# Side-chain preferences of a nanobody against a BolA/IbaG family protein

The site on this BolA/IbaG family iron-sulfur metabolism protein, from the PVC group of bacteria, posed a problem of mixed chemistry. Its strands placed nonpolar leucine beside glutamine, histidine and lysine, and its loops added proline, methionine and tyrosine. A binder had to cover the hydrocarbon without stranding polar groups. All structures and outcomes described here were computed, and remain unverified predictions.

Target sequence: MLQEIKNKIEAAVPGSAAYILDPMNDGQHLQALVVCAAFEGMPVFKQQQMVMAAIKDIFQTVHALGLKTFTPSKWQEVKNQYVN

Starting nanobody: QVKLQESGGGLVQPGESLTLSCAVSVRLSGKYSLGWYRQAPGKQREMVASINSGGGTRYLDSVKGRFTVSRDNTKNTVKLQMNSLKPEDTAIYYCNALLYMYGLFEPYWGQGTQVTVSS

Predicted complex (target, then binder):
Amino acid sequence: MLQEIKNKIEAAVPGSAAYILDPMNDGQHLQALVVCAAFEGMPVFKQQQMVMAAIKDIFQTVHALGLKTFTPSKWQEVKNQYVN
Amino acid sequence: QVKLQESGGGLVQPGESLTLSCAVSVRLSGKYSLGWYRQAPGKQREMVASINSGGGTRYLDSVKGRFTVSRDNTKNTVKLQMNSLKPEDTAIYYCNALLYMYGLFEPYWGQGTQVTVSS
């Protein structure tokens, strides 16, 4: 499940790396962290729109998926906050 | 601002016990995950134990049966009971929280507490 979501994002957003969290271990309240160099200079709503378009069918099987998008430089600043 | 403060670390002999405690500065409600991570010198930080708001727990395989994570529903604390300590358990232990706010899990970390098990 989590690997499938990761793979869908990375296939649809070339050059991206996706990290999927399931802190409740219920497969229903997930958080995606998506890193891509192409986000540089792009408004956040466009970044999120791009990822959401790639994974819209996920919401038929999960209750909630939170999304954060990052440039690689921003990710380097914050990645230690999101262990693993 | 959410703050986490660890306590209970120290120097012990093999086979002894320690209890780590972590105070969280805000009321814990809704969905969350609280946990303990550790980092030994020259190693990557690893999850040791976690407990979520539903009561579900997870443990690193090497600590199962020796460590117990728990929370106090009336206090904003998470504890790690560490029994049968071994030299390989020597590390800085960090408290971690993922708090669900406005559709997102936000991470918070403590400063760490040293646990040293003599060889």
């Amino acid at each position: 499940m989590l690997q499938e979501i990761k793979n869908k994002i990375e296939a649809a957003v070339p050059g991206s790396a996706a990290y999927i969290l399931d802190p409740m271990n219920d497969g229903q309240h997930l958080q995606a962290l998506v890193v891509c160099a192409a986000f540089e200079g792009m408004p956040v709503f466009k970044q999120q729109q791009m990822v959401m378009a790639a994974i819209k069918d996920i919401f038929q099987t999960v209750h909630a998926l939170g999304l954060k998008t990052f440039t690689p430089s921003k990710w380097q600043e914050v990645k230690n906050q999101y262990v693993n | 601002q959410v703050k986490l403060q660890e306590s209970g670390g120290g120097l012990v002999q093999p086979g002894e016990s320690l209890t780590l405690s972590c105070a969280v500065s805000v009321r814990l409600s809704g969905k969350y995950s609280l946990g303990w991570y550790r980092q030994a010198p020259g190693k990557q930080r690893e999850m040791v134990a976690s407990i979520n708001s539903g009561g579900g727990t997870r443990y690193l395989d090497s600590v199962k049966g020796r460590f117990t994570v728990s929370r106090d529903n009336t206090k904003n604390t998470v504890k790690l009971q560490m029994n049968s300590l071994k030299p390989e358990d020597t590390a800085i232990y960090y408290c971690n929280a993922l708090l669900y706010m406005y559709g997102l899990f936000e991470p918070y970390w403590g400063q760490g507490t040293q646990v040293t098990v003599s060889s």

Numbering runs sequentially along each chain and follows no antibody scheme. Each candidate was built from, and compared with, the current lead, initially the starting nanobody. Every change was made in the binder.

## CDR1, CDR2 and the strand face

The first candidate carried phenylalanine in place of Tyr32, a CDR1 residue that grazed target Met24. Predicted binding was essentially unchanged, and the starting design was kept. Phenylalanine made equally little contact, suggesting that the hydroxyl contributed little.

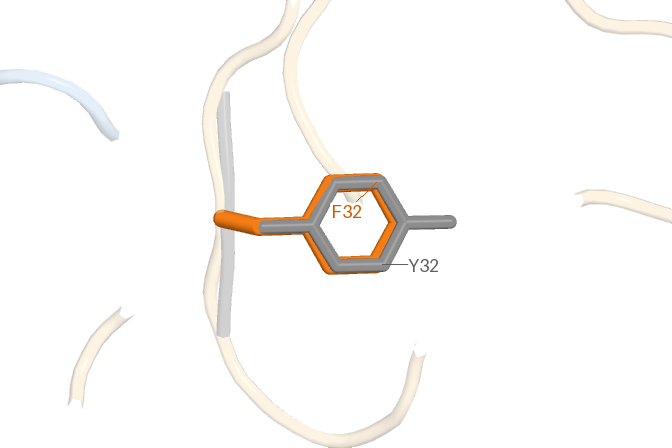
Phenylalanine (orange) in place of Tyr32 (gray), with no target residue, blue in other close-ups, near enough to draw. Throughout, dashed lines are the polar contacts of just the one model drawn; the text goes by what most predictions agree on, which may be fewer bonds.

Next came tyrosine in place of Lys31, which lay against target Met24 and His29, and phenylalanine in place of Leu104, which rested on target Gly66, Leu67 and Lys68. This variant performed better in the model and became the current lead. Tyr31 kept the lysine's contacts and hydrogen-bonded to His29. Phe104, in CDR3, additionally reached target Gln31, Leu33 and Tyr82, while binder Phe105 gained Met24. The broad ring plausibly covered the strands more fully, although neither change was isolated.

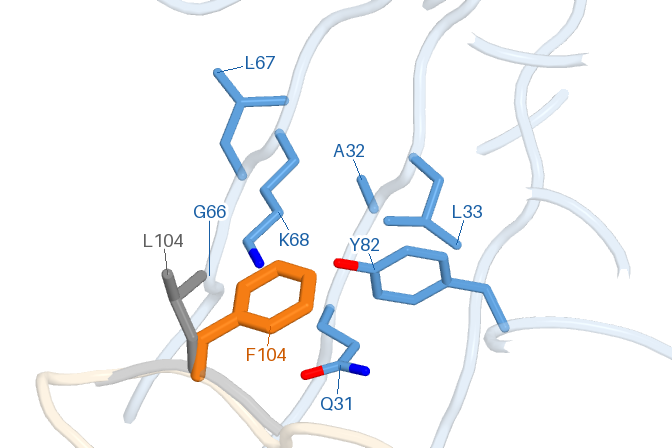
Phenylalanine in place of Leu104, among target Gln31, Leu33, Gly66, Leu67, Lys68 and Tyr82.

Valine in place of Ser53, a CDR2 residue at the edge of target Met24, was paired with leucine in place of Phe105. That ring contacted target Pro23, Met24, His29 and Gln31, and the residue's backbone hydrogen-bonded to Gln31. Relative to the current lead, this candidate was predicted to bind far worse. No reliable pose emerged; losing the ring was a plausible cause, though valine may have contributed.

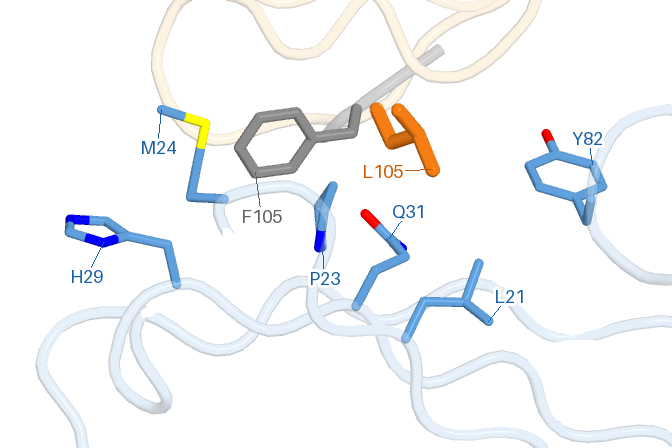
Leucine in place of Phe105, near target Pro23, Met24, His29 and Gln31.

Another candidate had glutamate in place of Tyr31, the partner of target Met24 and His29, and leucine in place of Phe104, which spanned the strands to target Tyr82. These changes shifted computed binding sharply downward. Glu31 kept the packing but not the hydrogen bond, Leu104 no longer reached target Leu33 or Tyr82, and binder Phe105 lost Met24. Thinner coverage and the new negative charge could each have been responsible.

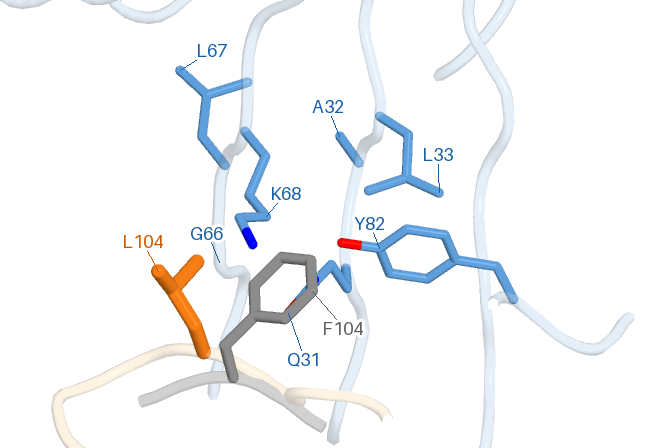
Leucine in place of Phe104, with target Gln31, Leu33, Gly66, Leu67, Lys68 and Tyr82.

Leucine was then tried in place of Arg58, a CDR2 residue leaning on target Asn25. Predicted affinity was preserved, and the current lead stood. Leucine also met Asn25, so this contact apparently did not require a charge.

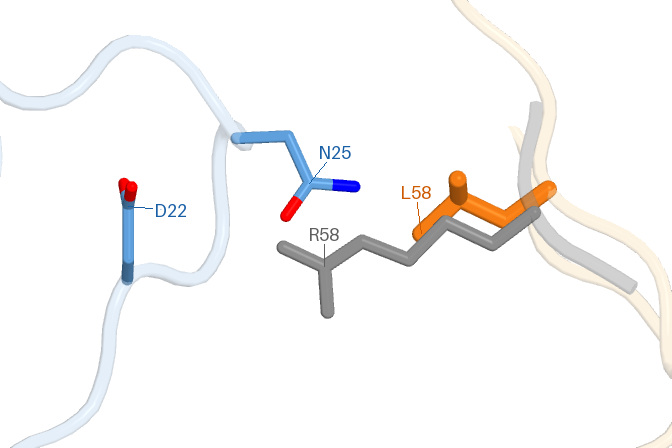
Leucine in place of Arg58, beside target Asp22 and Asn25.

## Along the CDR3 loop

Isoleucine in place of Leu98, which touched target Pro23, was combined with serine in place of Pro107, which sat against target Gln81 and Tyr82. The nanobody became a much weaker binder in the prediction, and its placement was uncertain. Serine lacks proline's rigidity and isoleucine branches nearer the backbone, so either might have distorted the loop.

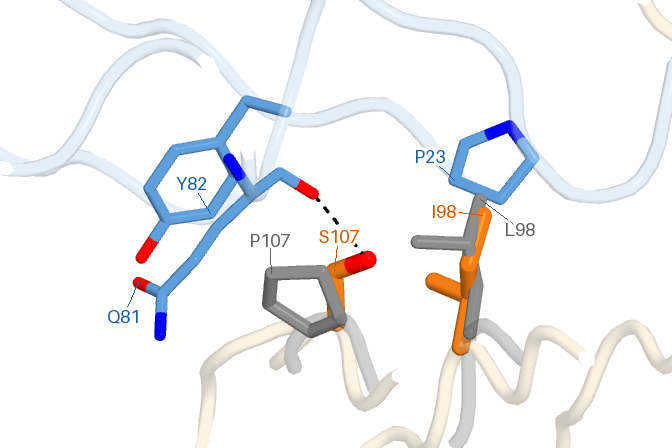
Serine in place of Pro107 and isoleucine in place of Leu98, near target Pro23, Gln81 and Tyr82.

The following candidate had phenylalanine in place of Gly103, which skimmed target Gly66, and arginine in place of Phe105, the ring between target Pro23 and Gln31. The computed result was a large regression, with no trustworthy complex. Added bulk at 103 or a charge in the ring's position could have disrupted the fit.

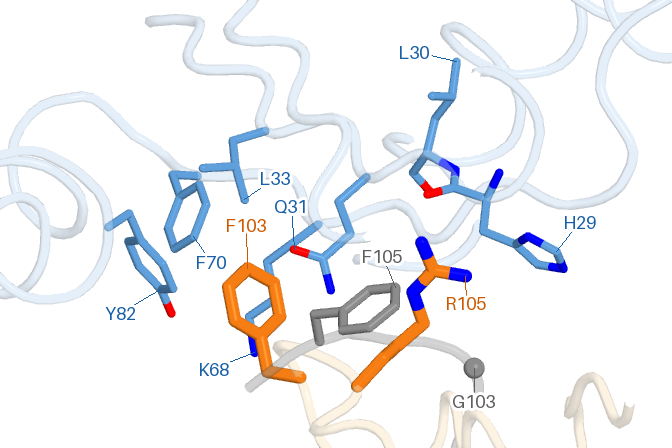
Arginine in place of Phe105 and phenylalanine in place of Gly103, with target His29, Gln31, Lys68 and Tyr82.

Glutamate in place of Gly103, again beside target Gly66, accompanied leucine in place of the strand-covering Phe104. This variant was predicted to perform worse than the current lead. Glu103 still only brushed Gly66, Leu104 lost target Leu33, Leu67 and Tyr82, and binder Phe105 lost Met24. The shrinking footprint again suggested that the ring at 104 was useful, though glutamate's effect could not be separated.

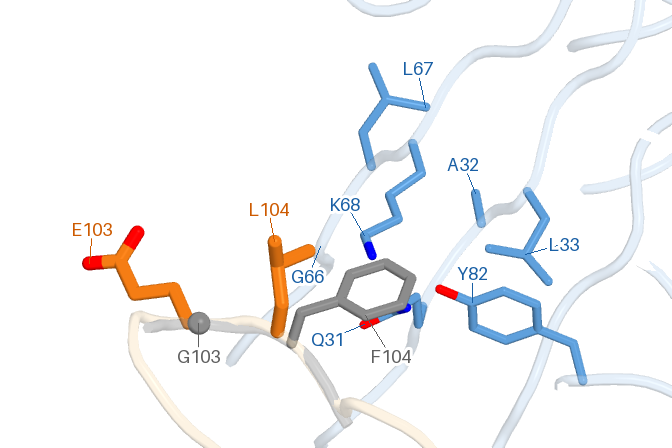
Leucine in place of Phe104 and glutamate in place of Gly103, facing target Gln31, Leu33, Gly66, Leu67, Lys68 and Tyr82.

Methionine in place of Phe105 tested the contact with target Pro23, Met24, His29 and Gln31 on its own. The candidate was expected to bind far worse, and the model could not settle on a pose. Because methionine is also nonpolar, the flat, rigid shape of phenylalanine probably mattered beyond its hydrophobicity.

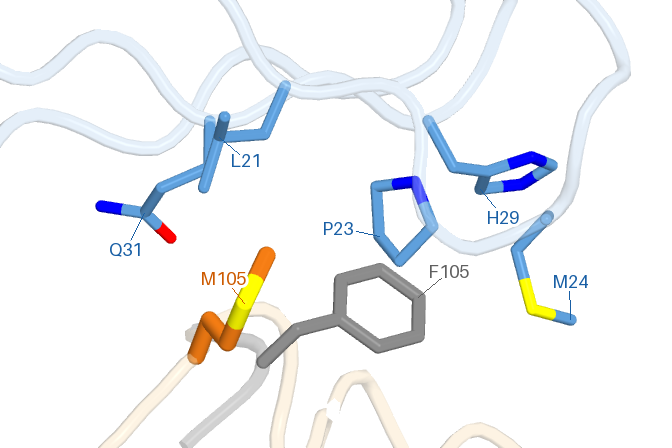
Methionine in place of Phe105, near target Leu21, Pro23, Met24, His29 and Gln31.

## Around the Pro23–Asn25 loop and the opposite rim

Arginine was introduced in place of Ser53, which scarcely reached target Met24. It shifted modelled binding unfavorably. Arg53 found no lasting partner, binder Asn52 lost its hydrogen bond to the Met24 backbone, and Tyr31 lost its packing on target His29. Binder Arg58 gained bonds to the backbone of target Met24 and Asn25, so the long side chain seemed to have rearranged this edge at a net cost.

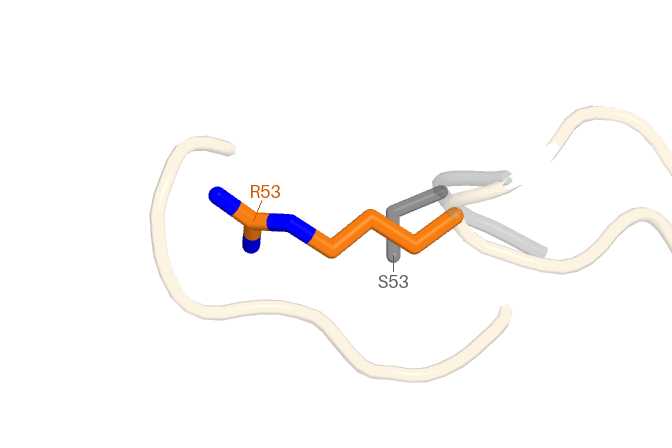
Arginine in place of Ser53, with the earlier binder laid onto the new pose and no target residue close enough to draw.

Phenylalanine in place of Tyr31 removed the hydroxyl from a residue that touched target Met24 and hydrogen-bonded to His29. Predicted affinity slipped. Phe31 made no persistent contact, and binder Asn52 and Arg45 lost backbone partners on the target, although binder Tyr32 and Arg58 now engaged Met24. The hydroxyl had probably helped hold an aromatic ring in this position.

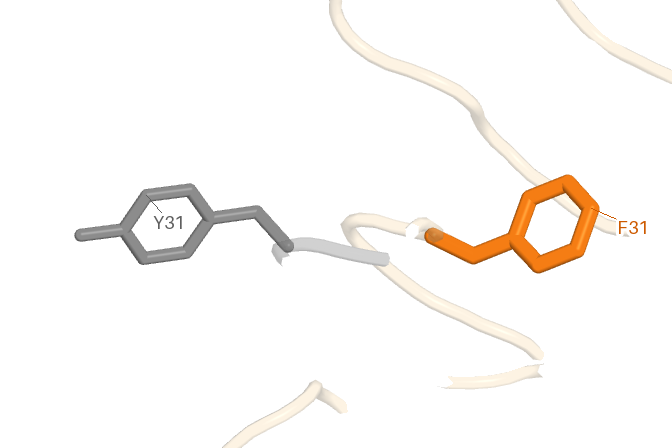
Phenylalanine in place of Tyr31, with the earlier binder overlaid on the new pose and no target residue within drawing range.

Arginine in place of Ser53, at the margin of target Met24, was next joined by tryptophan in place of Phe105, which lay on target Pro23, Met24, His29 and Gln31. The result was a far weaker predicted binder with no dependable pose. Arginine alone had cost less, suggesting that tryptophan was too large for the space.

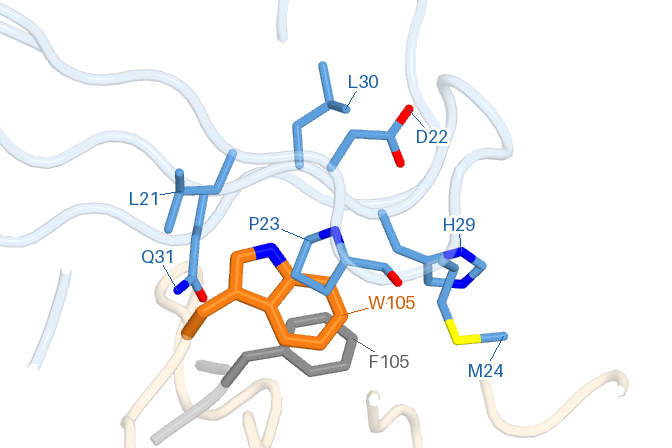
Tryptophan in place of Phe105, laid onto the earlier design's pose near target Pro23, Met24, His29 and Gln31.

Lysine in place of Arg58, the neighbor of target Asn25, was paired with valine in place of Pro107, which contacted target Gln81 and Tyr82. The model returned a severe regression and could not place the binder reliably. Since position 58 had tolerated leucine, losing proline's backbone constraint was the likelier explanation, though it was not isolated.

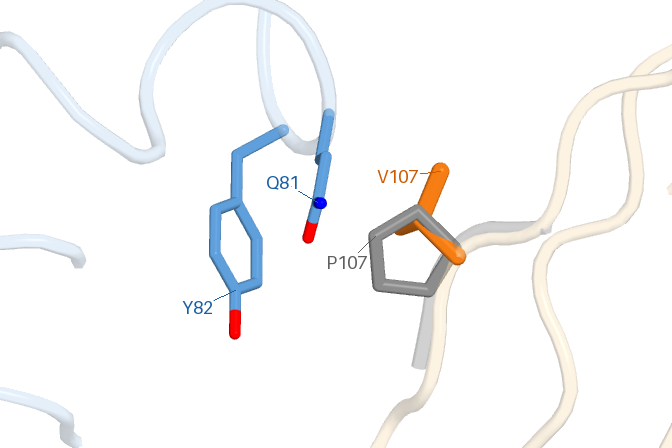
Valine in place of Pro107, superposed on the earlier design's pose beside target Gln81 and Tyr82.

Lysine in place of Tyr31, the hydrogen-bond partner of target His29, came with threonine in place of Gly54, a CDR2 residue just touching target Met24. This variant outperformed the current lead in the prediction and replaced it. Lys31 packed only on His29, and Thr54 still barely reached Met24. The contacts did not explain the gain, and neither change could be credited alone.

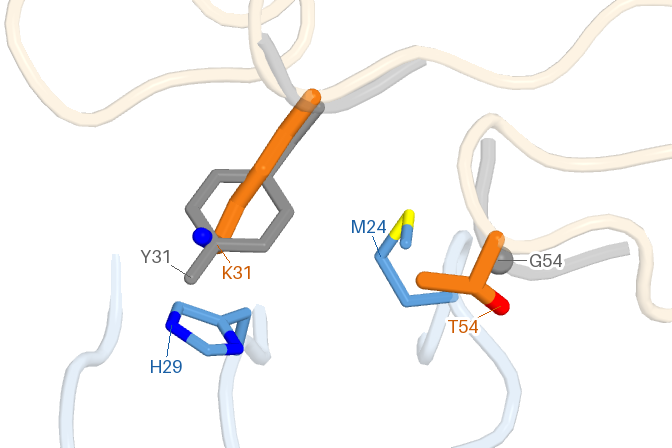
Lysine in place of Tyr31 and threonine in place of Gly54, with target Met24 and His29.

## Lys68, Gln31 and Pro23 of the target

Leucine in place of Gly103, which grazed target Gly66, was combined with glycine in place of Glu106, which formed a salt bridge with target Lys68. The candidate was predicted to bind far worse, without a well-defined pose. Glycine cannot supply that charge pairing and may have loosened CDR3, while leucine may have crowded it.

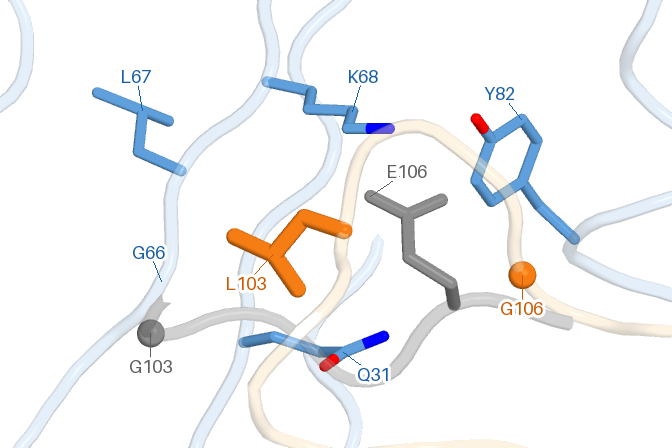
Leucine in place of Gly103 and glycine in place of Glu106, laid onto the earlier pose near target Gly66, Leu67 and Lys68.

Threonine in place of Phe105 altered the contact with target Pro23, Met24, His29 and Gln31. Computed binding deteriorated greatly, and no credible arrangement was found. A short, polar side chain presumably could not cover the surface that the ring had occupied.

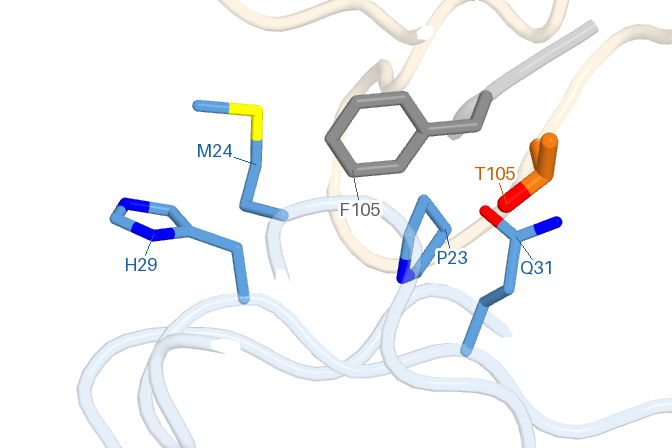
Threonine in place of Phe105, overlaid on the earlier pose with target Pro23, Met24, His29 and Gln31.

Leucine was tried in place of binder Ser33, a CDR1 residue that barely reached target Pro23. Predicted affinity climbed, and this candidate became the current lead. The leucine packed against Pro23, binder Lys31 regained Met24, and binder Tyr37 and Leu98 met target Val83. Some contacts lapsed, including that of Phe105 with target His29. The longer nonpolar side chain probably filled a gap beside the proline ring.

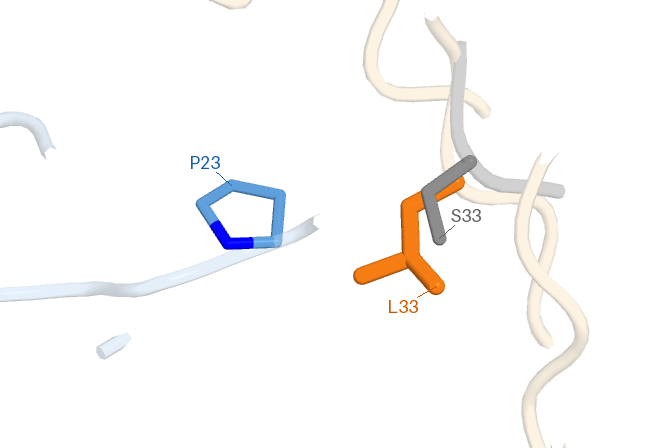
Leucine in place of binder Ser33, against target Pro23.

## What the target favored

The best design carried leucine in place of Ser33, threonine in place of Gly54 and phenylalanine in place of Leu104. It was predicted to bind far better than the starting nanobody, with a confidently modelled interface.

Final sequence: QVKLQESGGGLVQPGESLTLSCAVSVRLSGKYLLGWYRQAPGKQREMVASINSTGGTRYLDSVKGRFTVSRDNTKNTVKLQMNSLKPEDTAIYYCNALLYMYGFFEPYWGQGTQVTVSS

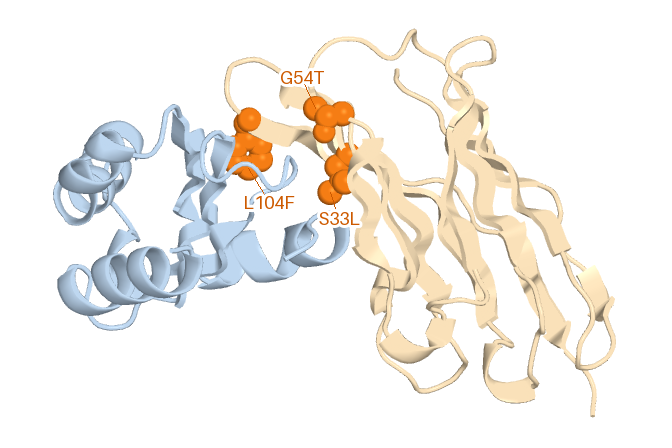
The final complex, with the target pale blue, the binder pale orange and side chains differing from the start as orange spheres.

The predictions favored adjacent phenylalanines in CDR3, with Phe104 across the target's strands and Phe105 against target Pro23, Met24 and Gln31. They also favored leucine at binder position 33 to cover Pro23. Binder Glu106 paired with target Lys68 and Pro107 met target Gln81 and Tyr82, although neither was tested alone.

Around this core, binder Lys31, Asn52 and Thr54 engaged target Met24, while Leu98 and the framework residues Tyr37, Arg45 and Trp109 held the target's Asn80–Val83 segment. Binder positions 32 and 58 each tolerated a nonpolar replacement.

The predictions argued most firmly against replacing Phe105, and also against arginine at 53 and phenylalanine at 31. On the weaker evidence of paired changes, they discouraged shrinking Phe104, enlarging Gly103, or giving up Glu106 or Pro107.